# Fitting a minibinder to a trypanosomatid acyl carrier protein

This site on the acyl carrier protein of Trypanosomatidae mixes nonpolar side chains with many acidic ones. A binder must cover the greasy surface without leaving the neighboring carboxylates stripped of water and unpaired.

Target sequence: GSHMNDVLTRVLEVVKNFEKVDASKVTPESHFVKDLGLNALDVVEVVFAIEQEFILDIPDHDAEKIQSIPDAVEYIAQNPMAK

Starting binder, a helical design of 69 residues: SEEEDAAREAELEALIEELTPDEFPQLLATVMPALKEIMRNAPGESKRARRRTLAIIGIEKAKKLIAQR

This is the structural model for those sequences.
């Protein structure tokens, strides 16, 4: 698969495995709050889990903008430090 | 207690519903660094204790955002 496909797959798995998330509702387009019903604390913890998956330290200014699967995928795919 | 922690998160959710789309990222910008600080300084802390601390911080920030209007 492509680099983008690899990033998408890994982001999807992190989000599907998050305790409060109904994995069956997760799509590549899911918004964390609007589509998955997560509250603000859940969003913060999900973004942190994504950081751990890719071994990243996302600056807070960038992290606050990650509110959906596409946001996360775009950020990670463009980041040369992402593992 | 679990009941107090649940009530606190419910209060936060109610406050968040009053925030504008511009205010929600500002809440996250406060809570995100707080999580990172907790993980750095107290990595062995329980998830429940961490969520309680974050909820307190989030409620305070949400109230400030609403009050600043």
């Amino acid at each position: 698969g492509s680099h983008m496909n690899d990033v998408l797959t890994r982001v999807l798995e992190v989000v599907k495995n998050f305790e409060k998330v109904d994995a069956s509702k997760v799509t590549p387009e899911s918004h964390f709050v609007k589509d998955l019903g997560l509250n603000a604390l859940d969003v913060v913890e999900v973004v942190f889990a994504i950081e751990q998956e890719f071994i990243l330290d996302i600056p807070d200014h960038d992290a606050e903008k990650i509110q959906s699967i596409p946001d996360a995928v775009e950020y990670i795919a463009q980041n040369p430090m992402a593992k | 207690s679990e009941e107090e922690d649940a009530a606190r998160e419910a209060e936060l959710e109610a406050l968040i519903e009053e925030l504008t789309p511009d205010e929600f990222p500002q809440l996250l910008a406060t809570v995100m660094p707080a999580l990172k600080e907790i993980m750095r300084n107290a990595p062995g802390e329980s998830k429940r204790a961490r969520r309680r601390t974050l909820a307190i911080i989030g409620i305070e920030k949400a109230k400030k955002l609403i009050a600043q209007r």

All structures and effects on binding here are computed, not measured, and may be mistaken. Each trial alters the running best, and residues belong to the binder unless marked as the target's.

## The surface around target L41

Trial 1 combines E9H and R51E. E9, in helix 1, hydrogen-bonds to target N39, while R51, in helix 3, forms salt bridges with target D42 and E45; both touch target L41. The pair comes out behind in the prediction. H9 only grazes target L41, and E51 faces the like charge of target E45. Either change could be responsible.

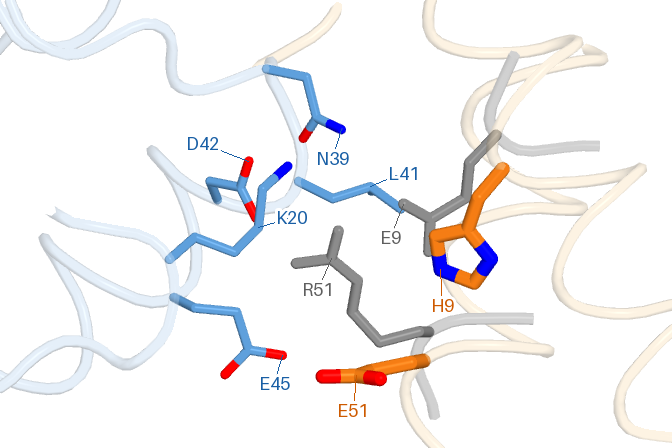
R51E and E9H near target N39, L41, D42 and E45, with old side chains gray, new ones orange and target residues blue. These views use one predicted model apiece and draw its polar contacts as dashes; the text goes by what most predictions agree on, which may be fewer bonds.

Trial 2 replaces the same salt-bridging arginine alone, with R51F. This is predicted to be very harmful. The ring rests against target L41 and E45, but nonpolar contact apparently cannot replace the charge pairing.

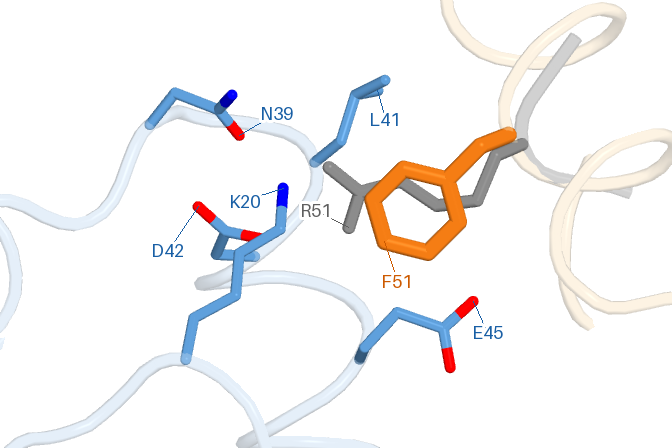
R51F beside target L41, D42 and E45.

Trial 3 makes V31Y in helix 2, where valine touches target V44. The change is predicted to destabilize the complex greatly. Tyrosine also reaches target A40 and L41, while binder L54 loses target L41, so the ring may disturb neighboring packing.

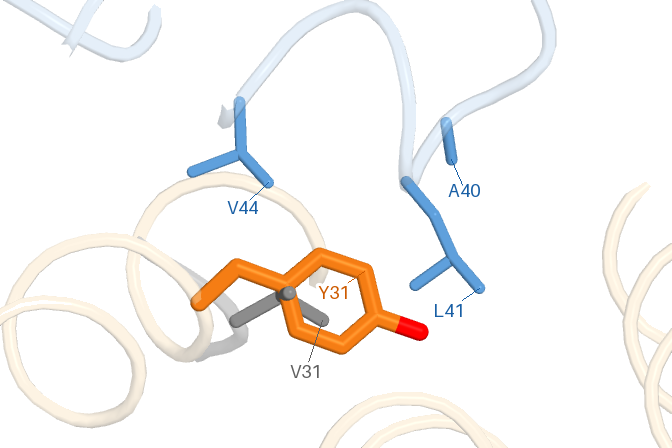
V31Y with target A40, L41 and V44.

Trial 4 pairs L12Y with V31I, at residues touching target L41 and V44 respectively. The prediction puts it behind. Y12 hydrogen-bonds to the backbone of target L41 and I31 also reaches that leucine, but binder E9 and L54 lose it. The added bulk may merely displace existing contacts.

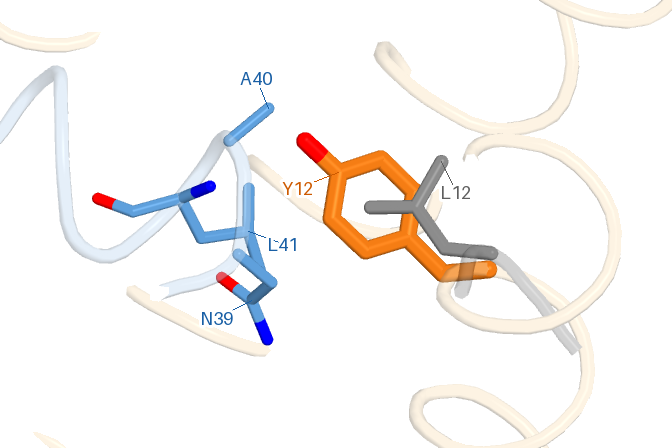
L12Y near target N39, A40 and L41.

## Helix 2 and the acidic patches

Trial 5 introduces P25R, where proline only brushes target E64 and Q67. It is predicted to be helpful and joins the running best. R25 lies against target E64 without a salt bridge, and binder L28 gains target Q67. Either the new side chain or relief from proline's backbone constraints could explain this.

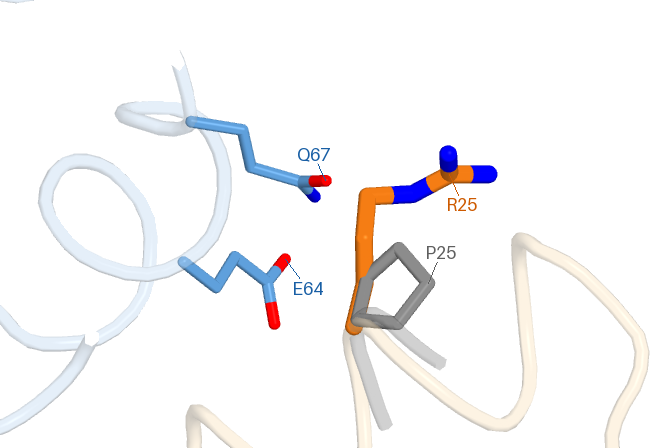
P25R beside target E64 and Q67.

Trial 6 makes L28T and A29F. L28 nestles among target A40, V43, E64 and Q67, and A29 touches target E64. The design falls far behind in the prediction. F29 adds target D60 and H61, but T28 keeps only target E64. Lost leucine packing is a plausible cause, though it is not isolated.

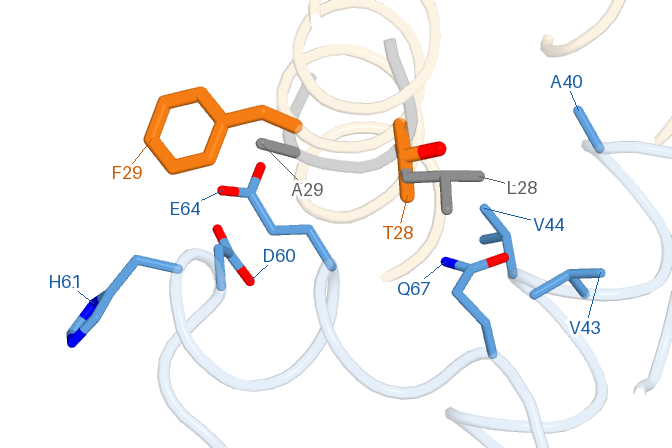
L28T and A29F among target A40, V43, D60, H61, E64 and Q67.

In trial 7, K36Y replaces a lysine that pairs with target E51 and D57 and hydrogen-bonds to the backbone of target I58. Strong destabilization is predicted. Tyrosine keeps contact with target F48 and hydrogen-bonds to target E51, but a neutral hydroxyl probably serves this acidic cluster less well than a cation.

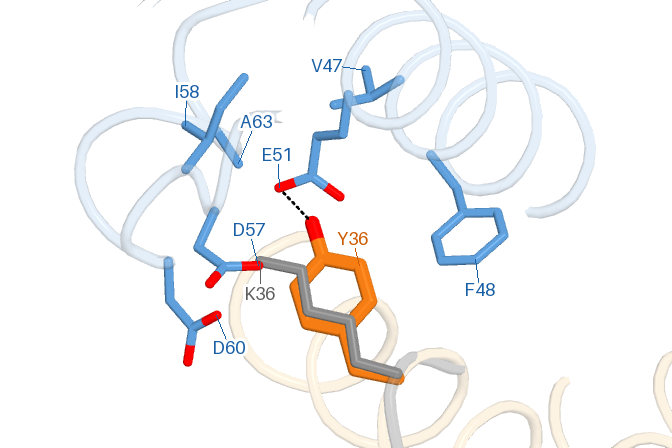
K36Y with target F48, E51, D57 and I58.

Trial 8 combines L28H and R51Q, altering the leucine against target A40 and V43 and the arginine paired with target D42 and E45. Together they are predicted to be very harmful. H28 touches only target A63 and E64, and Q51 trades salt bridges for hydrogen bonds. Both losses may count.

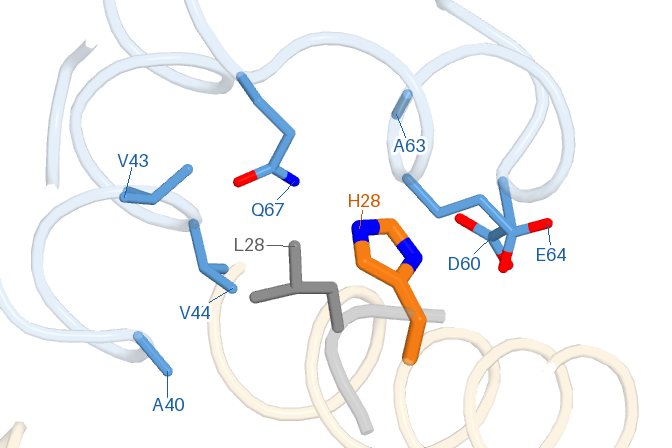
L28H near target A40, V43, A63 and E64.

Trial 9 makes R50Y and R51K. Both arginines pair with target E45, and R51 also with target D42. The design comes out far behind in the prediction. The binder cannot be placed reliably, so contacts offer no explanation.

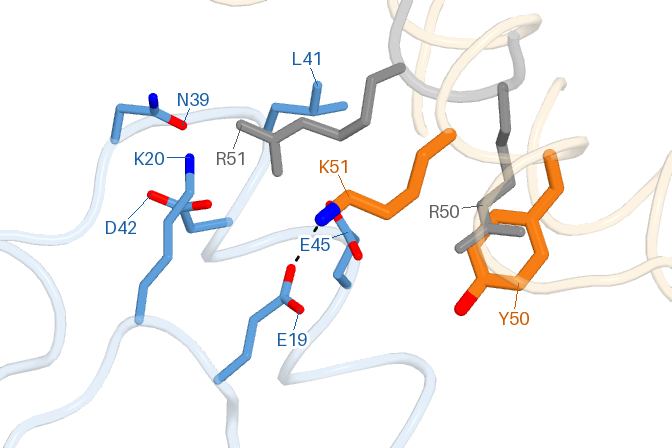
R51K and R50Y near target E19, D42 and E45.

## Around target A40 and V44

Trial 10 joins I16L to V31Y. I16 skims target A40, and V31 touches target V44. The pair is predicted to be harmless but no help, and is not kept. L16 settles against target A40, and Y31 makes the same contacts as in trial 3, now without costing binder L54 its contact. Tyrosine's effect seems to depend on context, which here includes both I16L and P25R.

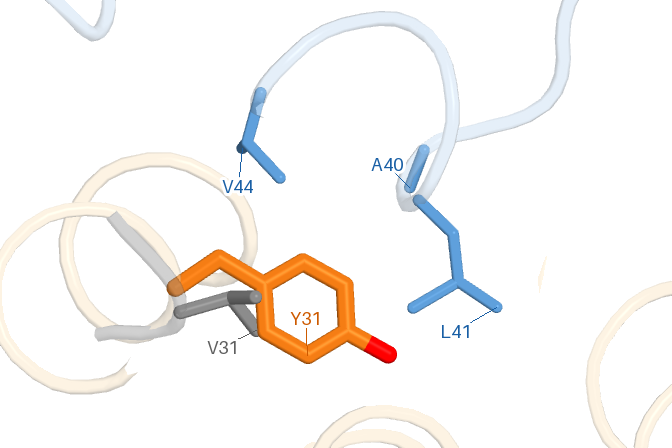
V31Y beside target A40, L41 and V44.

Trial 11 uses F24W to enlarge a ring that touches target A40 and Q67. This is predicted to destabilize the complex. Tryptophan keeps only target Q67, and binder L28 loses target V43 and Q67, suggesting that the larger ring unsettles its neighbors.

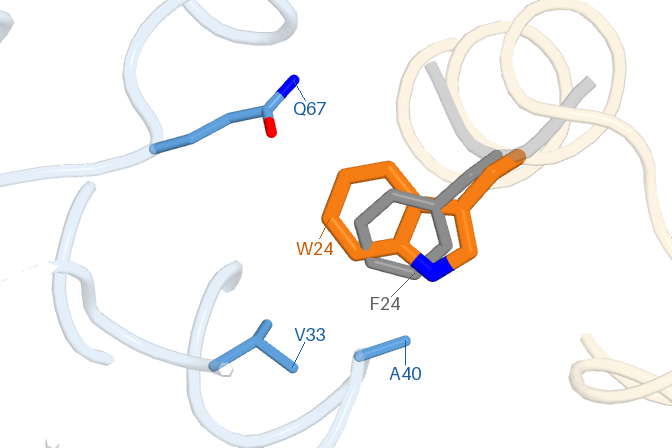
F24W with target V33, A40 and Q67.

Trial 12 makes M32H, where methionine lies against target V44, V47 and A63. It comes out ahead in the prediction and is carried forward with P25R. Histidine gives up the valines, keeps target A63 and hydrogen-bonds to target E51 and D60. It probably suits this border between nonpolar and acidic surface.

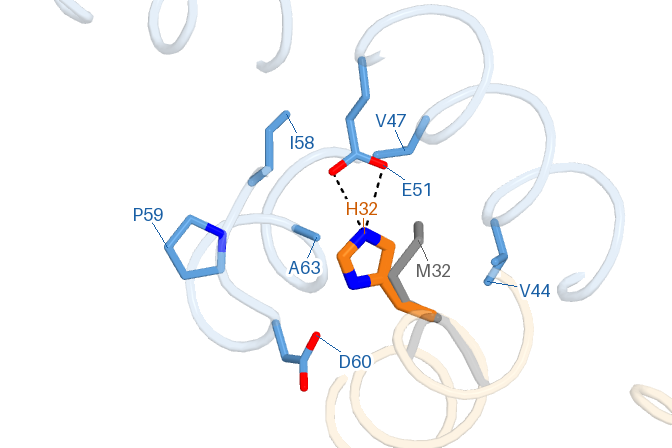
M32H among target V44, V47, E51, D60 and A63.

## The rim and center of the interface

In trial 13, R25A trims the arginine resting on target E64. The prediction is essentially level, and R25 stays. Alanine still touches target E64, which suggests that trial 5 owes more to removing proline than to adding charge.

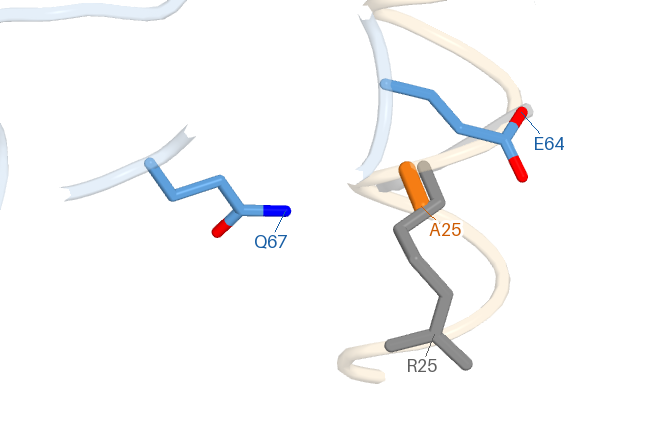
R25A near target E64 and Q67.

Trial 14 makes L12R, at a leucine in contact with target L41. The change is predicted to be very harmful. Arginine finds no lasting partner, and binder E9 also loses target L41. That target leucine likely needs a nonpolar neighbor here.

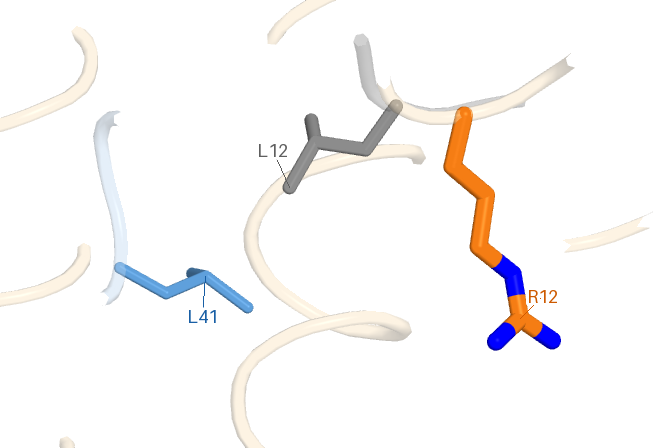
L12R beside target L41.

Trial 15 combines R25E and K36M. R25 touches target E64, while K36 engages target F48, E51, D57 and I58. The design lands behind in the prediction. E25 brings like charge near target E64, and M36 retains only target F48. Repulsion and lost salt bridges may both contribute.

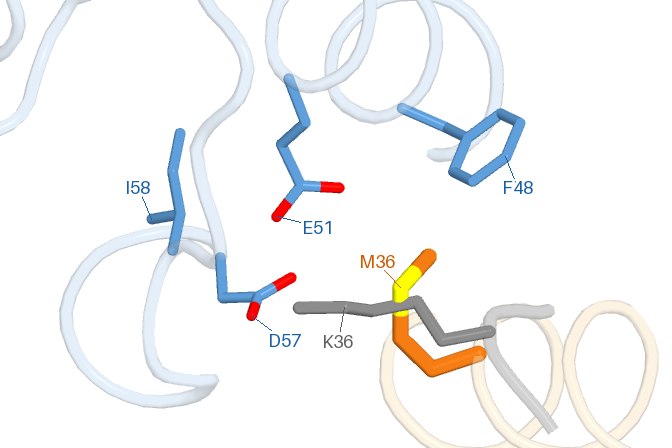
K36M with target F48, E51, D57 and I58.

Trial 16 changes only the leucine seated among target A40, V43, E64 and Q67, with L28N. It is predicted to destabilize the complex severely. Asparagine holds no consistent contact, the binder shifts, and F24 and A29 lose contacts too. The leucine appears to anchor this end of helix 2.

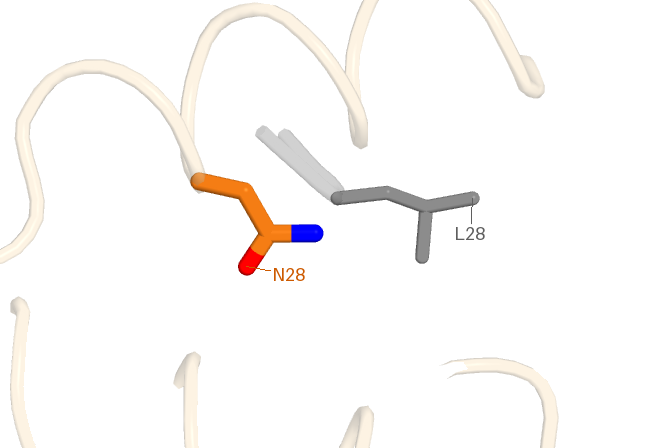
L28N, with the old binder laid onto the new pose and no target residue near enough to draw.

Trial 17 pairs R25A with H32F. R25 touches target E64, and H32 hydrogen-bonds to target E51 and D60. The prediction is about even, so neither is kept. F32 spreads over target V44, V47, F48, E51 and A63. Since R25A alone is predicted to be harmless, broader packing seems to offset the lost hydrogen bonds.

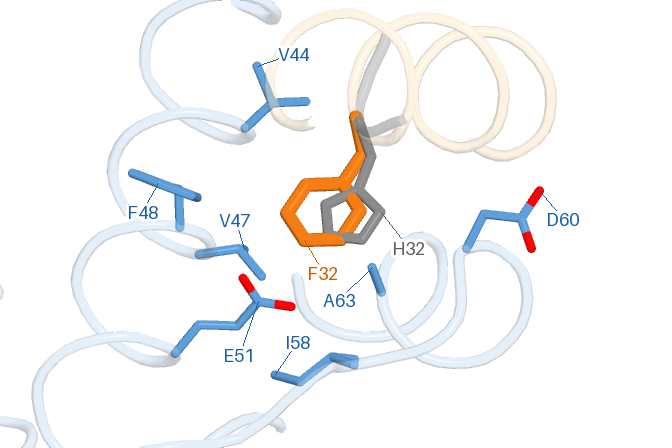
H32F among target V44, V47, F48, E51, D60 and A63.

Trial 18 makes E9V, where glutamate leans on target L41. The change is predicted to be neutral, and E9 stays. Valine only grazes target N39 and L41, so close contact here may matter little.

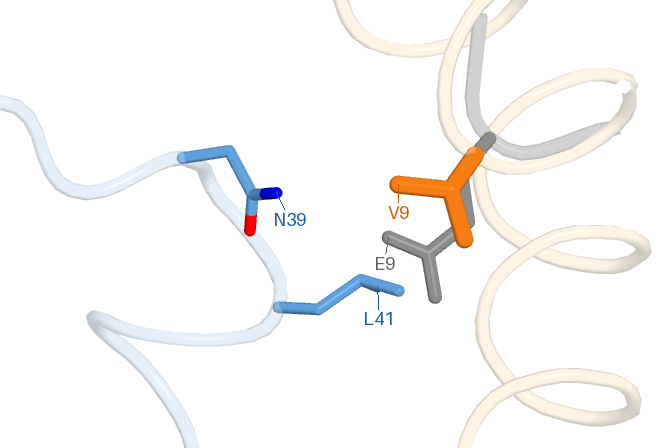
E9V near target N39 and L41.

Trial 19 combines A29G and P33K, at residues touching target E64 and D60 respectively. The pair is predicted to stabilize the complex and enters the running best. G29 makes only faint contact, while K33 lies against target D60 without a salt bridge. Elsewhere, R25 gains target K65, but R50 loses target E45, L54 loses target L41, and K36 loses its backbone hydrogen bond. Removing a helical proline or adding positive charge may help, though neither change is tested alone.

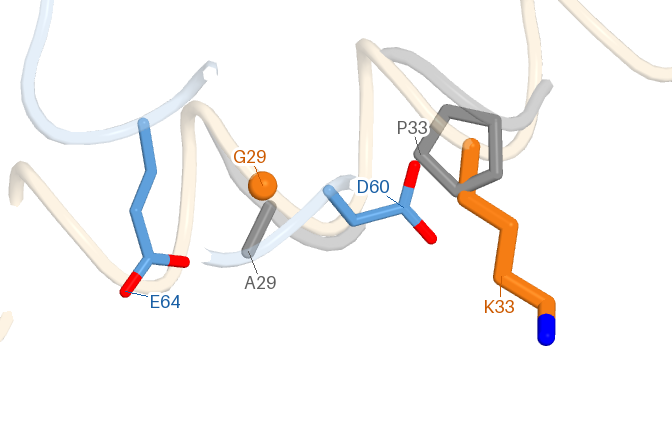
A29G and P33K beside target D60 and E64.

## The whole interface

The overall best carries P25R, A29G, M32H and P33K. It comes out far ahead of the start in the prediction, with a confidently modelled interface.

Final sequence: SEEEDAAREAELEALIEELTPDEFRQLLGTVHKALKEIMRNAPGESKRARRRTLAIIGIEKAKKLIAQR

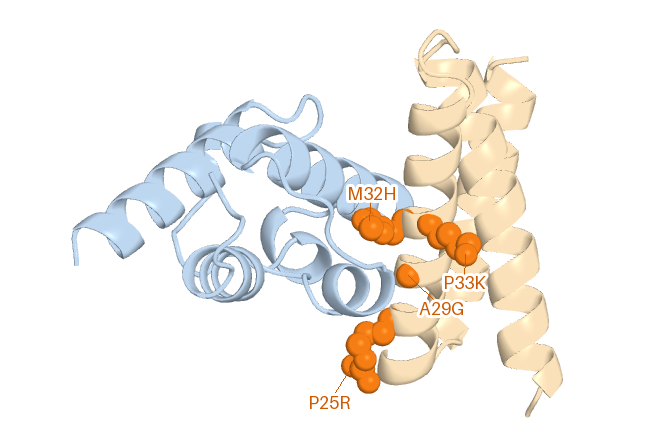
The final complex, with the target pale blue, the binder pale orange and side chains that differ from the start as orange spheres.

The predictions favor nonpolar anchors flanked by positive charge. Leucine suits position 28, against target A40 and V43, and position 12, against target L41. F24 and V31 extend this packing, as do the untested L35 and M39 over target F48. For the acids, the favored partners are K36, facing target E51 and D57, and R51, facing target D42 and E45. Position 32 accepts either histidine's hydrogen bonds or phenylalanine's packing. Arginine or alanine is preferred to proline at 25, and G29 with K33 is favored as a pair.

The predictions argue against polar replacements for the anchoring leucines, removing the charge at 36 or 51, and tryptophan at 24. Tyrosine at 31 is tolerated in only one of the settings tried, so extra bulk should be judged by the contacts it displaces as well as those it adds.